# A nanobody against a grass fibronectin type-III domain

An aspartate projects from a short loop on the target, flanked by a glycine and an arginine, beside a face of beta strands. The target is a subtilisin-like protease fibronectin type-III domain-containing protein from the PACMAD clade of grasses. All structures and binding effects here are computed, and only experiments could confirm them.

Target: MQIAALTKRHSSDSACGANRTYDVAALNYPSFSVMFPAAGGTVKHTRTLTNVGPPGTYKVTAASAAAAGSTPITVDVEPKTLSFSKAGEKQTYTVSFTAGGMPSGTNGFGRLVWSGDRHVVASPIAATWT

Starting nanobody: QVQLQESGGGLVQPGGSLRLSCAASGSNSIIILTGWYRQAPGKQREQVATIRIDGDIYYADSVKGRFTISRDNAKNTVYLQMNSLKPEDTAVYYCNAKYLDSLGELRESWGQGTQVTVSS

Predicted starting complex, target first:
Amino acid sequence: MQIAALTKRHSSDSACGANRTYDVAALNYPSFSVMFPAAGGTVKHTRTLTNVGPPGTYKVTAASAAAAGSTPITVDVEPKTLSFSKAGEKQTYTVSFTAGGMPSGTNGFGRLVWSGDRHVVASPIAATWT
Amino acid sequence: QVQLQESGGGLVQPGGSLRLSCAASGSNSIIILTGWYRQAPGKQREQVATIRIDGDIYYADSVKGRFTISRDNAKNTVYLQMNSLKPEDTAVYYCNAKYLDSLGELRESWGQGTQVTVSS
């Protein structure tokens, strides 16, 4: 599945149970699970970011990943800026992961970070070559 | 972990000035967003001024034009210059940092707070 919209689970992101309380100043969001063929290639994911705060703009402030041995995985995010006019607003973005060939079973790791004026949101990137 | 040390609080008359400092220390960490919050007795903590890693600055409306945030990357220090202070600015001021630690995990640190009192 090369183009998948994992768009939900944010309403159940509340899934911390019935009495959870957040000061949501810094959040770790669900990871990107990226599977490359052994020859490498490009894998795209579409995600939805929901603004849980006041109107504001979020920017990509870090987007990097690498396999073991420091072989880079290119992480390209489009758009690099998301502007929200109200709480609860949803916006989508696409992340393209590009890598060269690696032995099957090789793992990679990275992070994508969005930062607004108050909140920082990070999504881990977990890559595997199959 | 990032450790934050505030200084510069105190008692000042209305219309006066203070400069707060926040020195950050710790292992290899990347600070994404840093700055100042405050909490007056009986109120919720509120964001005052923050600097994002790319240099973008936020000010609360209540302090815009009176407070200036700045950063000295060589000293790993963030400053809040507070001018034209009002009694309403009386609060404990907290330094905050949201950062990626050496393992790449997103973390948040707070200083212990410094009291600012504006009164006659």
């Amino acid at each position: 599945m090369q183009i998948a919209a994992l768009t939900k689970r944010h309403s159940s992101d509340s899934a911390c149970g019935a009495n959870r309380t957040y000061d949501v100043a810094a959040l770790n969001y669900p990871s990107f699970s990226v599977m490359f063929p052994a020859a490498g290639g490009t894998v795209k994911h579409t995600r939805t970011l929901t603004n849980v705060g006041p109107p504001g703009t979020y920017k990509v402030t870090a987007a990097s990943a690498a396999a073991a041995g420091s072989t880079p995985i290119t992480v390209d995010v489009e758009p690099k800026t998301l502007s929200f006019s109200k709480a609860g607003e949803k916006q989508t973005y696409t992340v393209s992961f590009t890598a060269g060939g690696m032995p099957s079973g090789t793992n990679g790791f990275g992070r994508l970070v969005w930062s607004g004026d108050r909140h920082v949101v990070a999504s881990p990137i977990a890559a595997t070559w199959t | 972990q990032v450790q934050l040390q505030e200084s510069g609080g105190g008692l000042v008359q209305p219309g006066g000035s203070l400069r707060l400092s926040c020195a950050a220390s710790g292992s290899n960490s990347i600070i994404i967003l840093t700055g100042w919050y405050r909490q007056a007795p009986g109120k919720q903590r509120e964001q005052v001024a923050t600097i994002r890693i790319d240099g973008d600055i936020y000010y609360a409306d209540s302090v815009k034009g009176r407070f200036t945030i700045s950063r000295d990357n060589a000293k790993n220090t963030v400053y809040l210059q507070m001018n034209s202070l009002k009694p309403e600015d009386t609060a404990v001021y907290y330094c905050n940092a949201k950062y990626l630690d050496s393992l790449g995990e997103l973390r948040e640190s707070w200083g212990q707070g410094t009291q600012v009192t504006v009164s006659s």

Numbering runs sequentially along each chain, with no antibody scheme. The aspartate is the target's Asp117. Each candidate edits the working design, the best nanobody so far, and is compared with it.

## CDR2, Lys59 and the Asp117 loop

Does I32Y/D54H/E105D increase binding, decrease it or leave it unchanged?

Prediction: Greatly decreased. Beforehand, binder Ile32 rests on the target's Val113 and Val120, Asp54 forms a salt bridge with target Lys59, and Glu105 grazes target Arg111. The candidate has no reliable pose, though crowding by tyrosine and the lost negative charge are plausible causes.

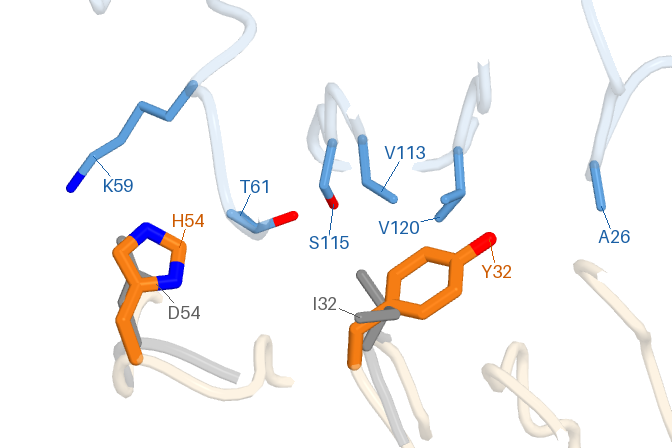
I32Y/D54H overlaid on the earlier pose near target Lys59, Val113 and Val120, with old side chains gray, new ones orange and target residues blue. In every panel, a dashed line is a polar contact in that particular model; a bond that most other predictions lack is treated as absent in the text.

Is I30K/R52N/G104L an upgrade or a downgrade?

Prediction: An upgrade. Binder Arg52 sits close to the like-charged target Lys59. Asn52 probably relieves that repulsion, and it hydrogen-bonds to target Ser115 and the Gly116 backbone. In a shifted pose, Lys30 bonds to the target's Thr61 backbone, where Ile30 had no steady contact. Leu104 keeps glycine's backbone bond to target Arg111 and adds contact with Ser64. The three edits share the credit and enter the working design.

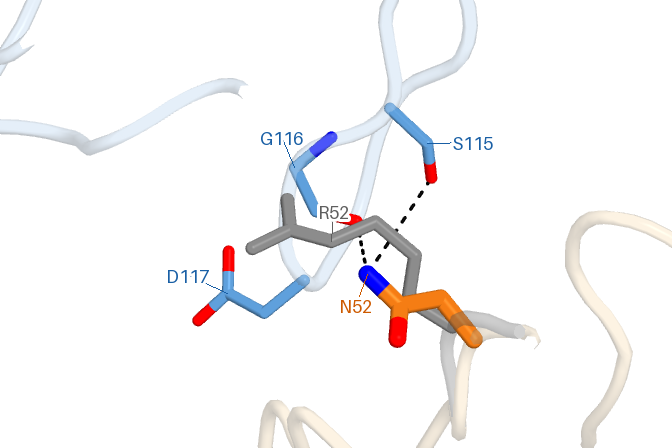
R52N beside target Ser115, Gly116 and Asp117, with the old binder overlaid on the new pose.

Would you call N52Q/I57H/Y58K a gain or a loss?

Prediction: Seemingly a loss. Binder Gln52 keeps the bond to target Ser115 but loses the one to Gly116. Lys58 gains a salt bridge with target Asp117 while giving up tyrosine's packing and hydrogen bond with Arg118, and His57 makes no steady contact. The pose shifts and binder Lys30 loses its bond, so the new charge pairing apparently falls short of the cost.

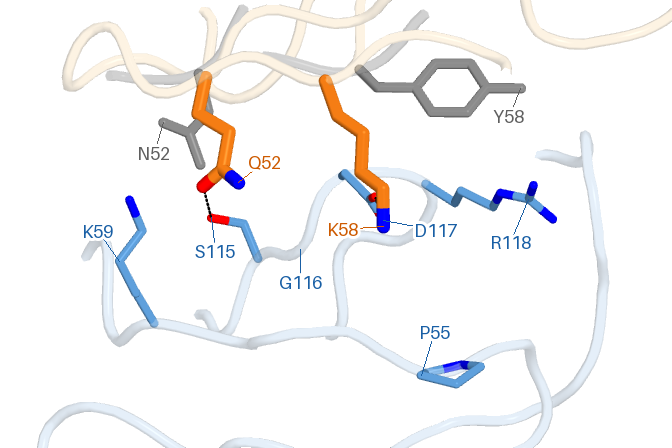
N52Q/Y58K near target Ser115, Gly116, Asp117 and Arg118.

Would ordering N52Q/D56S/L106G give me a better binder?

Prediction: No, a worse one. Binder Gln52 adds a hydrogen bond to target Asp117, but Ser56 reduces a salt bridge with target Lys59 to a hydrogen bond, although binder Asp54 picks up that pairing. Gly106 gives up leucine's nonpolar cover over target Val120 and Ala122, a likely cost. Again the pose moves and Lys30 lets go.

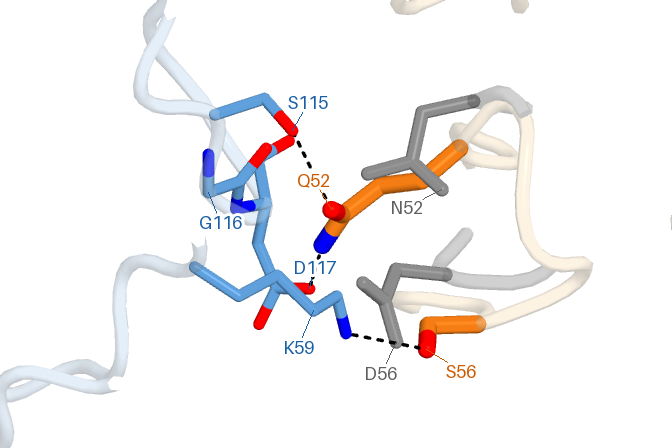
N52Q/D56S near target Lys59, Ser115, Gly116 and Asp117.

Does D56N/Y58V/L103F reduce the hold on the target?

Prediction: Yes, severely, and no dependable pose emerges. Binder Asn56 lacks the charge that pairs with target Lys59, and Val58 has neither the ring nor the hydroxyl that tyrosine offers target Asp117 and Arg118. Either may matter more than replacing Leu103, which only brushes target Phe109.

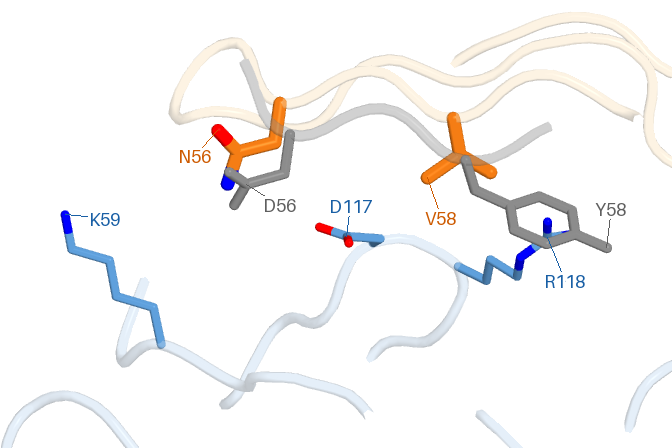
Y58V/D56N near target Lys59, Asp117 and Arg118.

How would you classify the effect of L33S/Y58R/L100I on binding?

Prediction: Sharply decreased, with the placement left uncertain. Serine is probably too small to replace binder Leu33 against target Arg118, His119 and Val120. Arg58 could pair with target Asp117 but might also repel Arg118, and Ile100 changes the shape presented to target Val113.

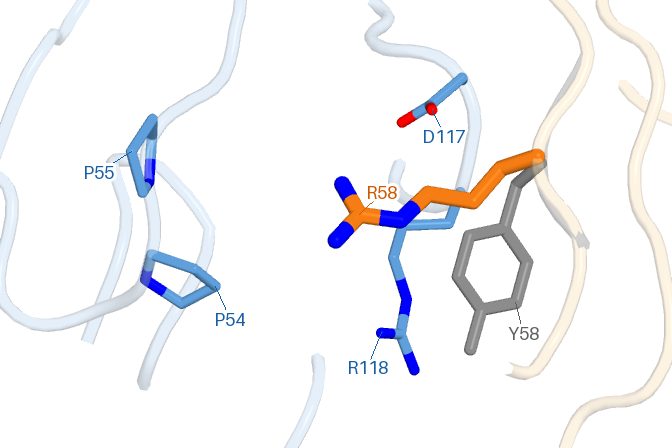
Y58R overlaid on the earlier pose near target Asp117 and Arg118.

## The strand face

Is the I32Q/I53A/L104F variant an upgrade or a downgrade?

Prediction: Neither, a sideways move. Binder Phe104 spreads beyond leucine's contact with target Ser64 to Ala65, Ala66, Phe109 and Gly110, keeping the Arg111 backbone bond. Gln32 stays on target Val120, reaches Val113 and hydrogen-bonds to Thr61, which the smaller Ala53 still touches. The added contacts bring no clear benefit, so the working design stays.

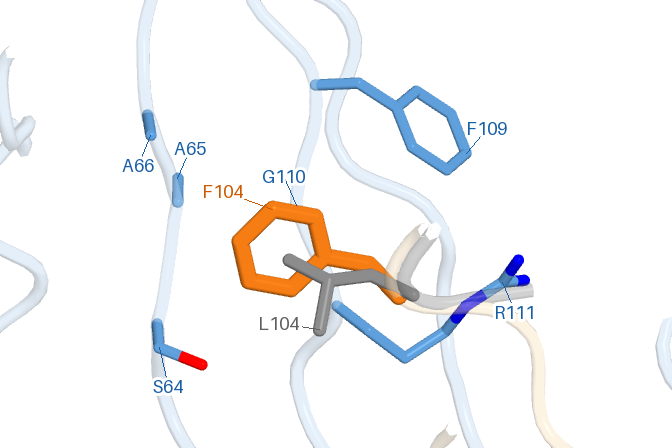
L104F among target Ser64, Ala65, Ala66, Phe109, Gly110 and Arg111.

In your view, is I32M/Y58S/L106I a gain or a loss?

Prediction: Seemingly a large loss. Binder Met32 extends from target Val120 to Thr61 and Val113, while Ile106 leaves Val120 for Leu27, Asn28 and Val113. Ser58 still hydrogen-bonds to target Arg118 but no longer lies against it. Binder Gln47 also loses Arg118, and Lys30 loses its Thr61 bond. A looser grip on the loop may contribute, though the contacts do not fully explain so large a drop.

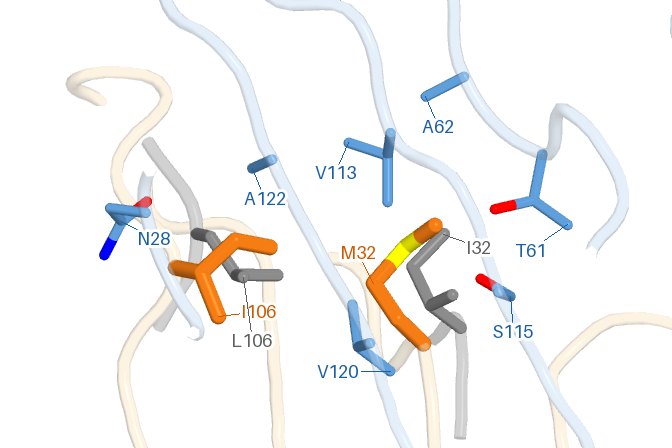
L106I/I32M near target Asn28, Thr61, Val113, Val120 and Ala122.

## The backbone of the loop

Would L33R/I57P/Y58H give me a better binder than I have now?

Prediction: Yes, a better binder. Where binder Leu33 offers only packing, Arg33 hydrogen-bonds to the backbone of target Gly116 and Asp117 and still lies along Arg118. A long hydrogen-bond donor plausibly suits the loop's exposed carbonyls. His58 keeps a ring against Asp117 but releases Arg118. Pro57 has no steady contact, so any effect is probably on CDR2's shape. The pose shifts, and all three edits are carried forward with their separate effects unresolved.

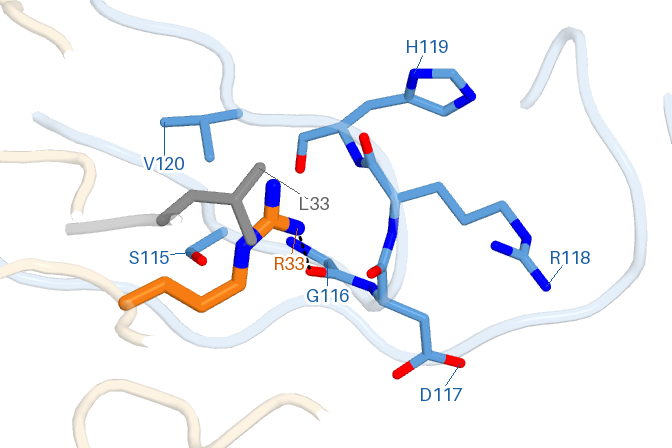
L33R beside target Gly116, Asp117 and Arg118.

May I ask whether R33V/T50V/N52R weakens the hold?

Prediction: Yes, the hold is much reduced. Binder Val33 cannot make arginine's bonds to the loop backbone, and Val50, like threonine, only skims target Asp117. Arg52 gains a salt bridge with Asp117 but brings positive charge back beside target Lys59, while binder Lys30 loses target Thr61. The lost bonds and the repulsion probably outweigh the bridge.

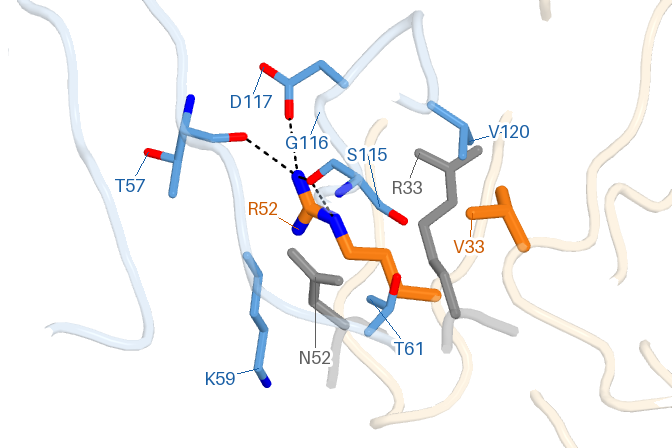
N52R/R33V near target Lys59, Ser115, Gly116 and Asp117.

## Across the site from Lys59 to Arg111

Is binding increased, decreased or unchanged by D54Y/L100F/L106V?

Prediction: Greatly decreased, and the nanobody adopts a different pose. Binder Tyr54 leaves target Lys59 for Met35 and Pro37. Position 100 moves from target Arg111 and Val113 to a patch around Met35 and Ala126, and Val106 abandons target Val120 and Ala122. Losing a salt bridge while reshaping both leucines may unseat the original fit.

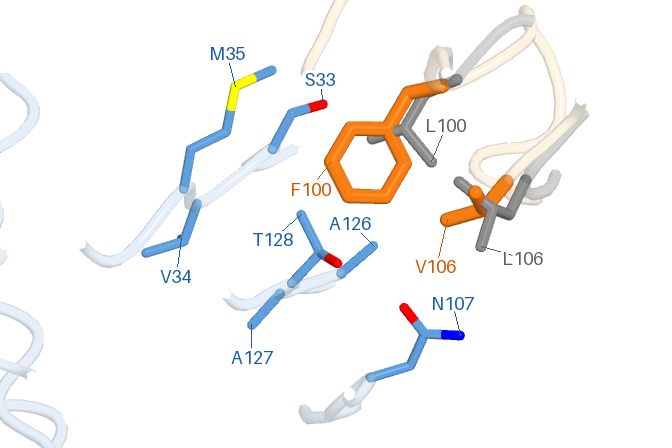
L100F/L106V near target Met35, Asn107 and Ala126, with the old binder overlaid on the new pose.

For binding, is I32W/D56E/L100V an upgrade or a downgrade?

Prediction: A steep downgrade, without a trustworthy pose. Binder Ile32 and Leu100 both meet target Val113, where tryptophan may be too bulky and valine too short. Glu56 keeps the charge for target Lys59 but changes its reach.

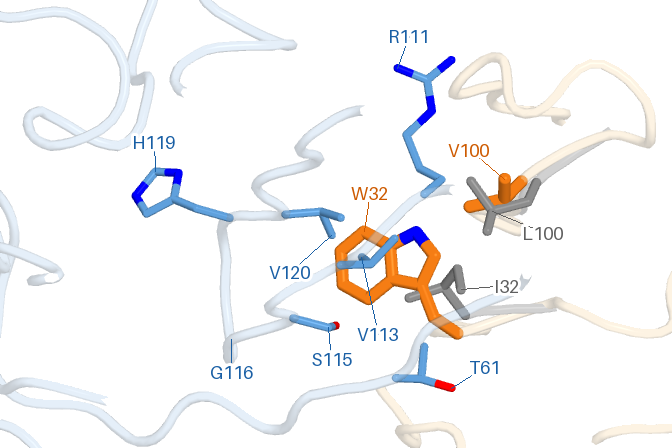
I32W/L100V overlaid on the earlier pose near target Arg111, Val113 and Val120.

Would you kindly say whether K30I/I32L/R33Y is a gain or a loss?

Prediction: Seemingly a heavy loss, and the model settles on no clear arrangement. Binder Ile30 lacks lysine's hydrogen-bond donor for target Thr61, and Tyr33 is unlikely to reproduce arginine's bonds to the loop. Leu32 is a milder change over target Val113, but its effect cannot be separated.

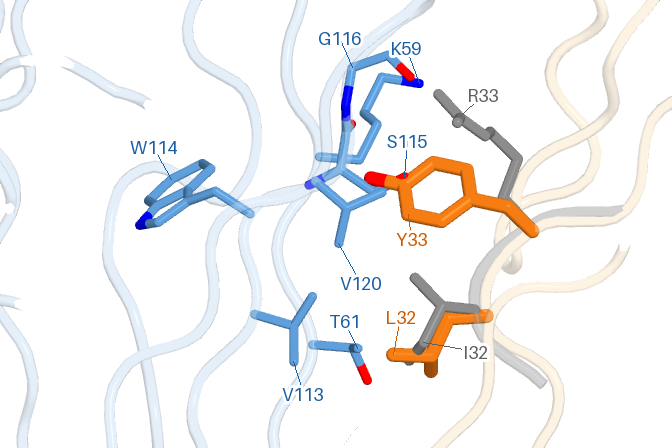
R33Y/I32L overlaid on the earlier pose near target Val113, Ser115 and Gly116.

Would ordering D54S/D56Y/E105G get me a better binder?

Prediction: No, a far worse one, with no convincing placement. Binder Asp54 and Asp56 both form salt bridges with target Lys59, and these edits leave it without either partner. That seems a likelier cause than losing Glu105, which hardly reaches target Arg111.

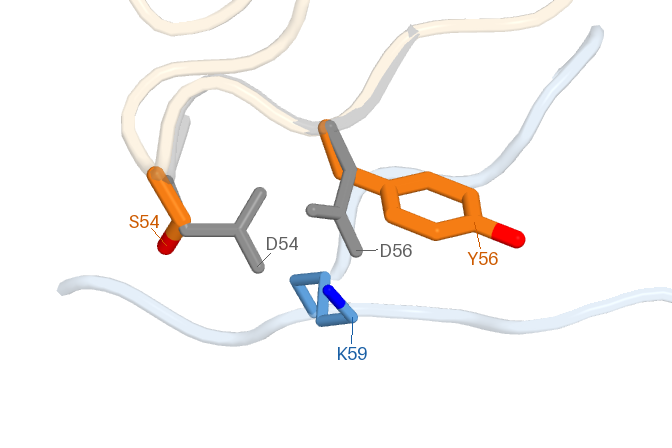
D54S/D56Y overlaid on the earlier pose near target Lys59.

Does N28G/H58K/L104Q reduce how well the binder holds on?

Prediction: Yes, greatly, and the pose is unresolved. Binder Leu104 now covers target Ala63, Ser64, Ala65, Phe109 and Gly110, a largely nonpolar patch that may suit glutamine poorly. Lys58 removes the ring against target Asp117. Asn28 has no steady contact, though glycine could loosen CDR1.

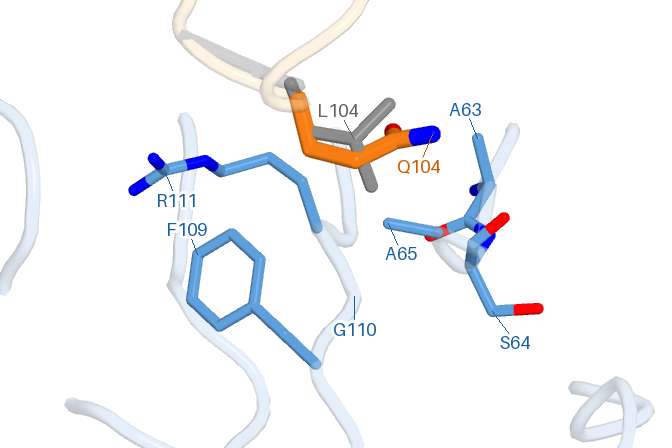
L104Q overlaid on the earlier pose near target Ala63, Ser64, Ala65, Phe109 and Gly110.

## What this target wants

The best design carries I30K/L33R/R52N/I57P/Y58H/G104L. It is predicted to bind far better than the starting nanobody, with a confidently modelled interface.

Final nanobody: QVQLQESGGGLVQPGGSLRLSCAASGSNSKIIRTGWYRQAPGKQREQVATINIDGDPHYADSVKGRFTISRDNAKNTVYLQMNSLKPEDTAVYYCNAKYLDSLLELRESWGQGTQVTVSS

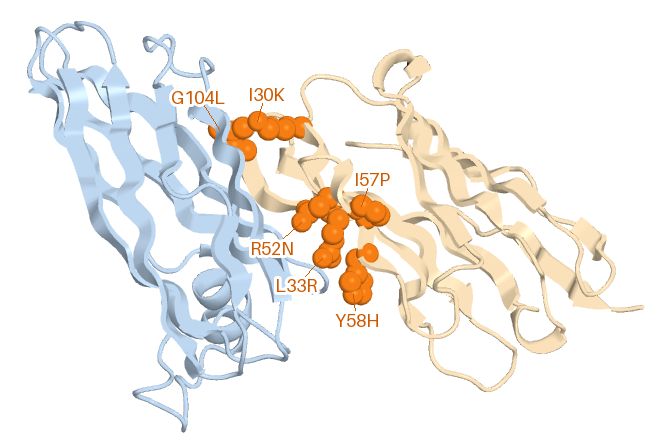
The final complex, with the target pale blue, the binder pale orange and side chains that differ from the start as orange spheres.

Because edits came in groups, each preference is an inference. Along the target's Ser115 to Arg118 stretch, the predictions favor hydrogen bonds, many to the backbone, from binder Arg33, Asn52 and framework Gln47. They also favor an aromatic ring at binder position 58 against target Asp117. Target Lys59 is best met by binder Asp54 and Asp56, and target Thr61 by a donor such as Lys30, with Ile53 alongside.

On the strands, the predictions favor medium-sized nonpolar side chains: binder Ile32 and Leu100 at target Val113, Leu106 over Val120 and Ala122, and Leu104 near Phe109. Gln32 and Phe104 are tolerated in one combination.

The predictions argue against large aromatics at binder position 32, longer side chains at 52, small ones at 33 or 106, and removing the acids beside target Lys59. They also discourage lysine or arginine at 58, since a new salt bridge to target Asp117 does not by itself secure better predicted binding.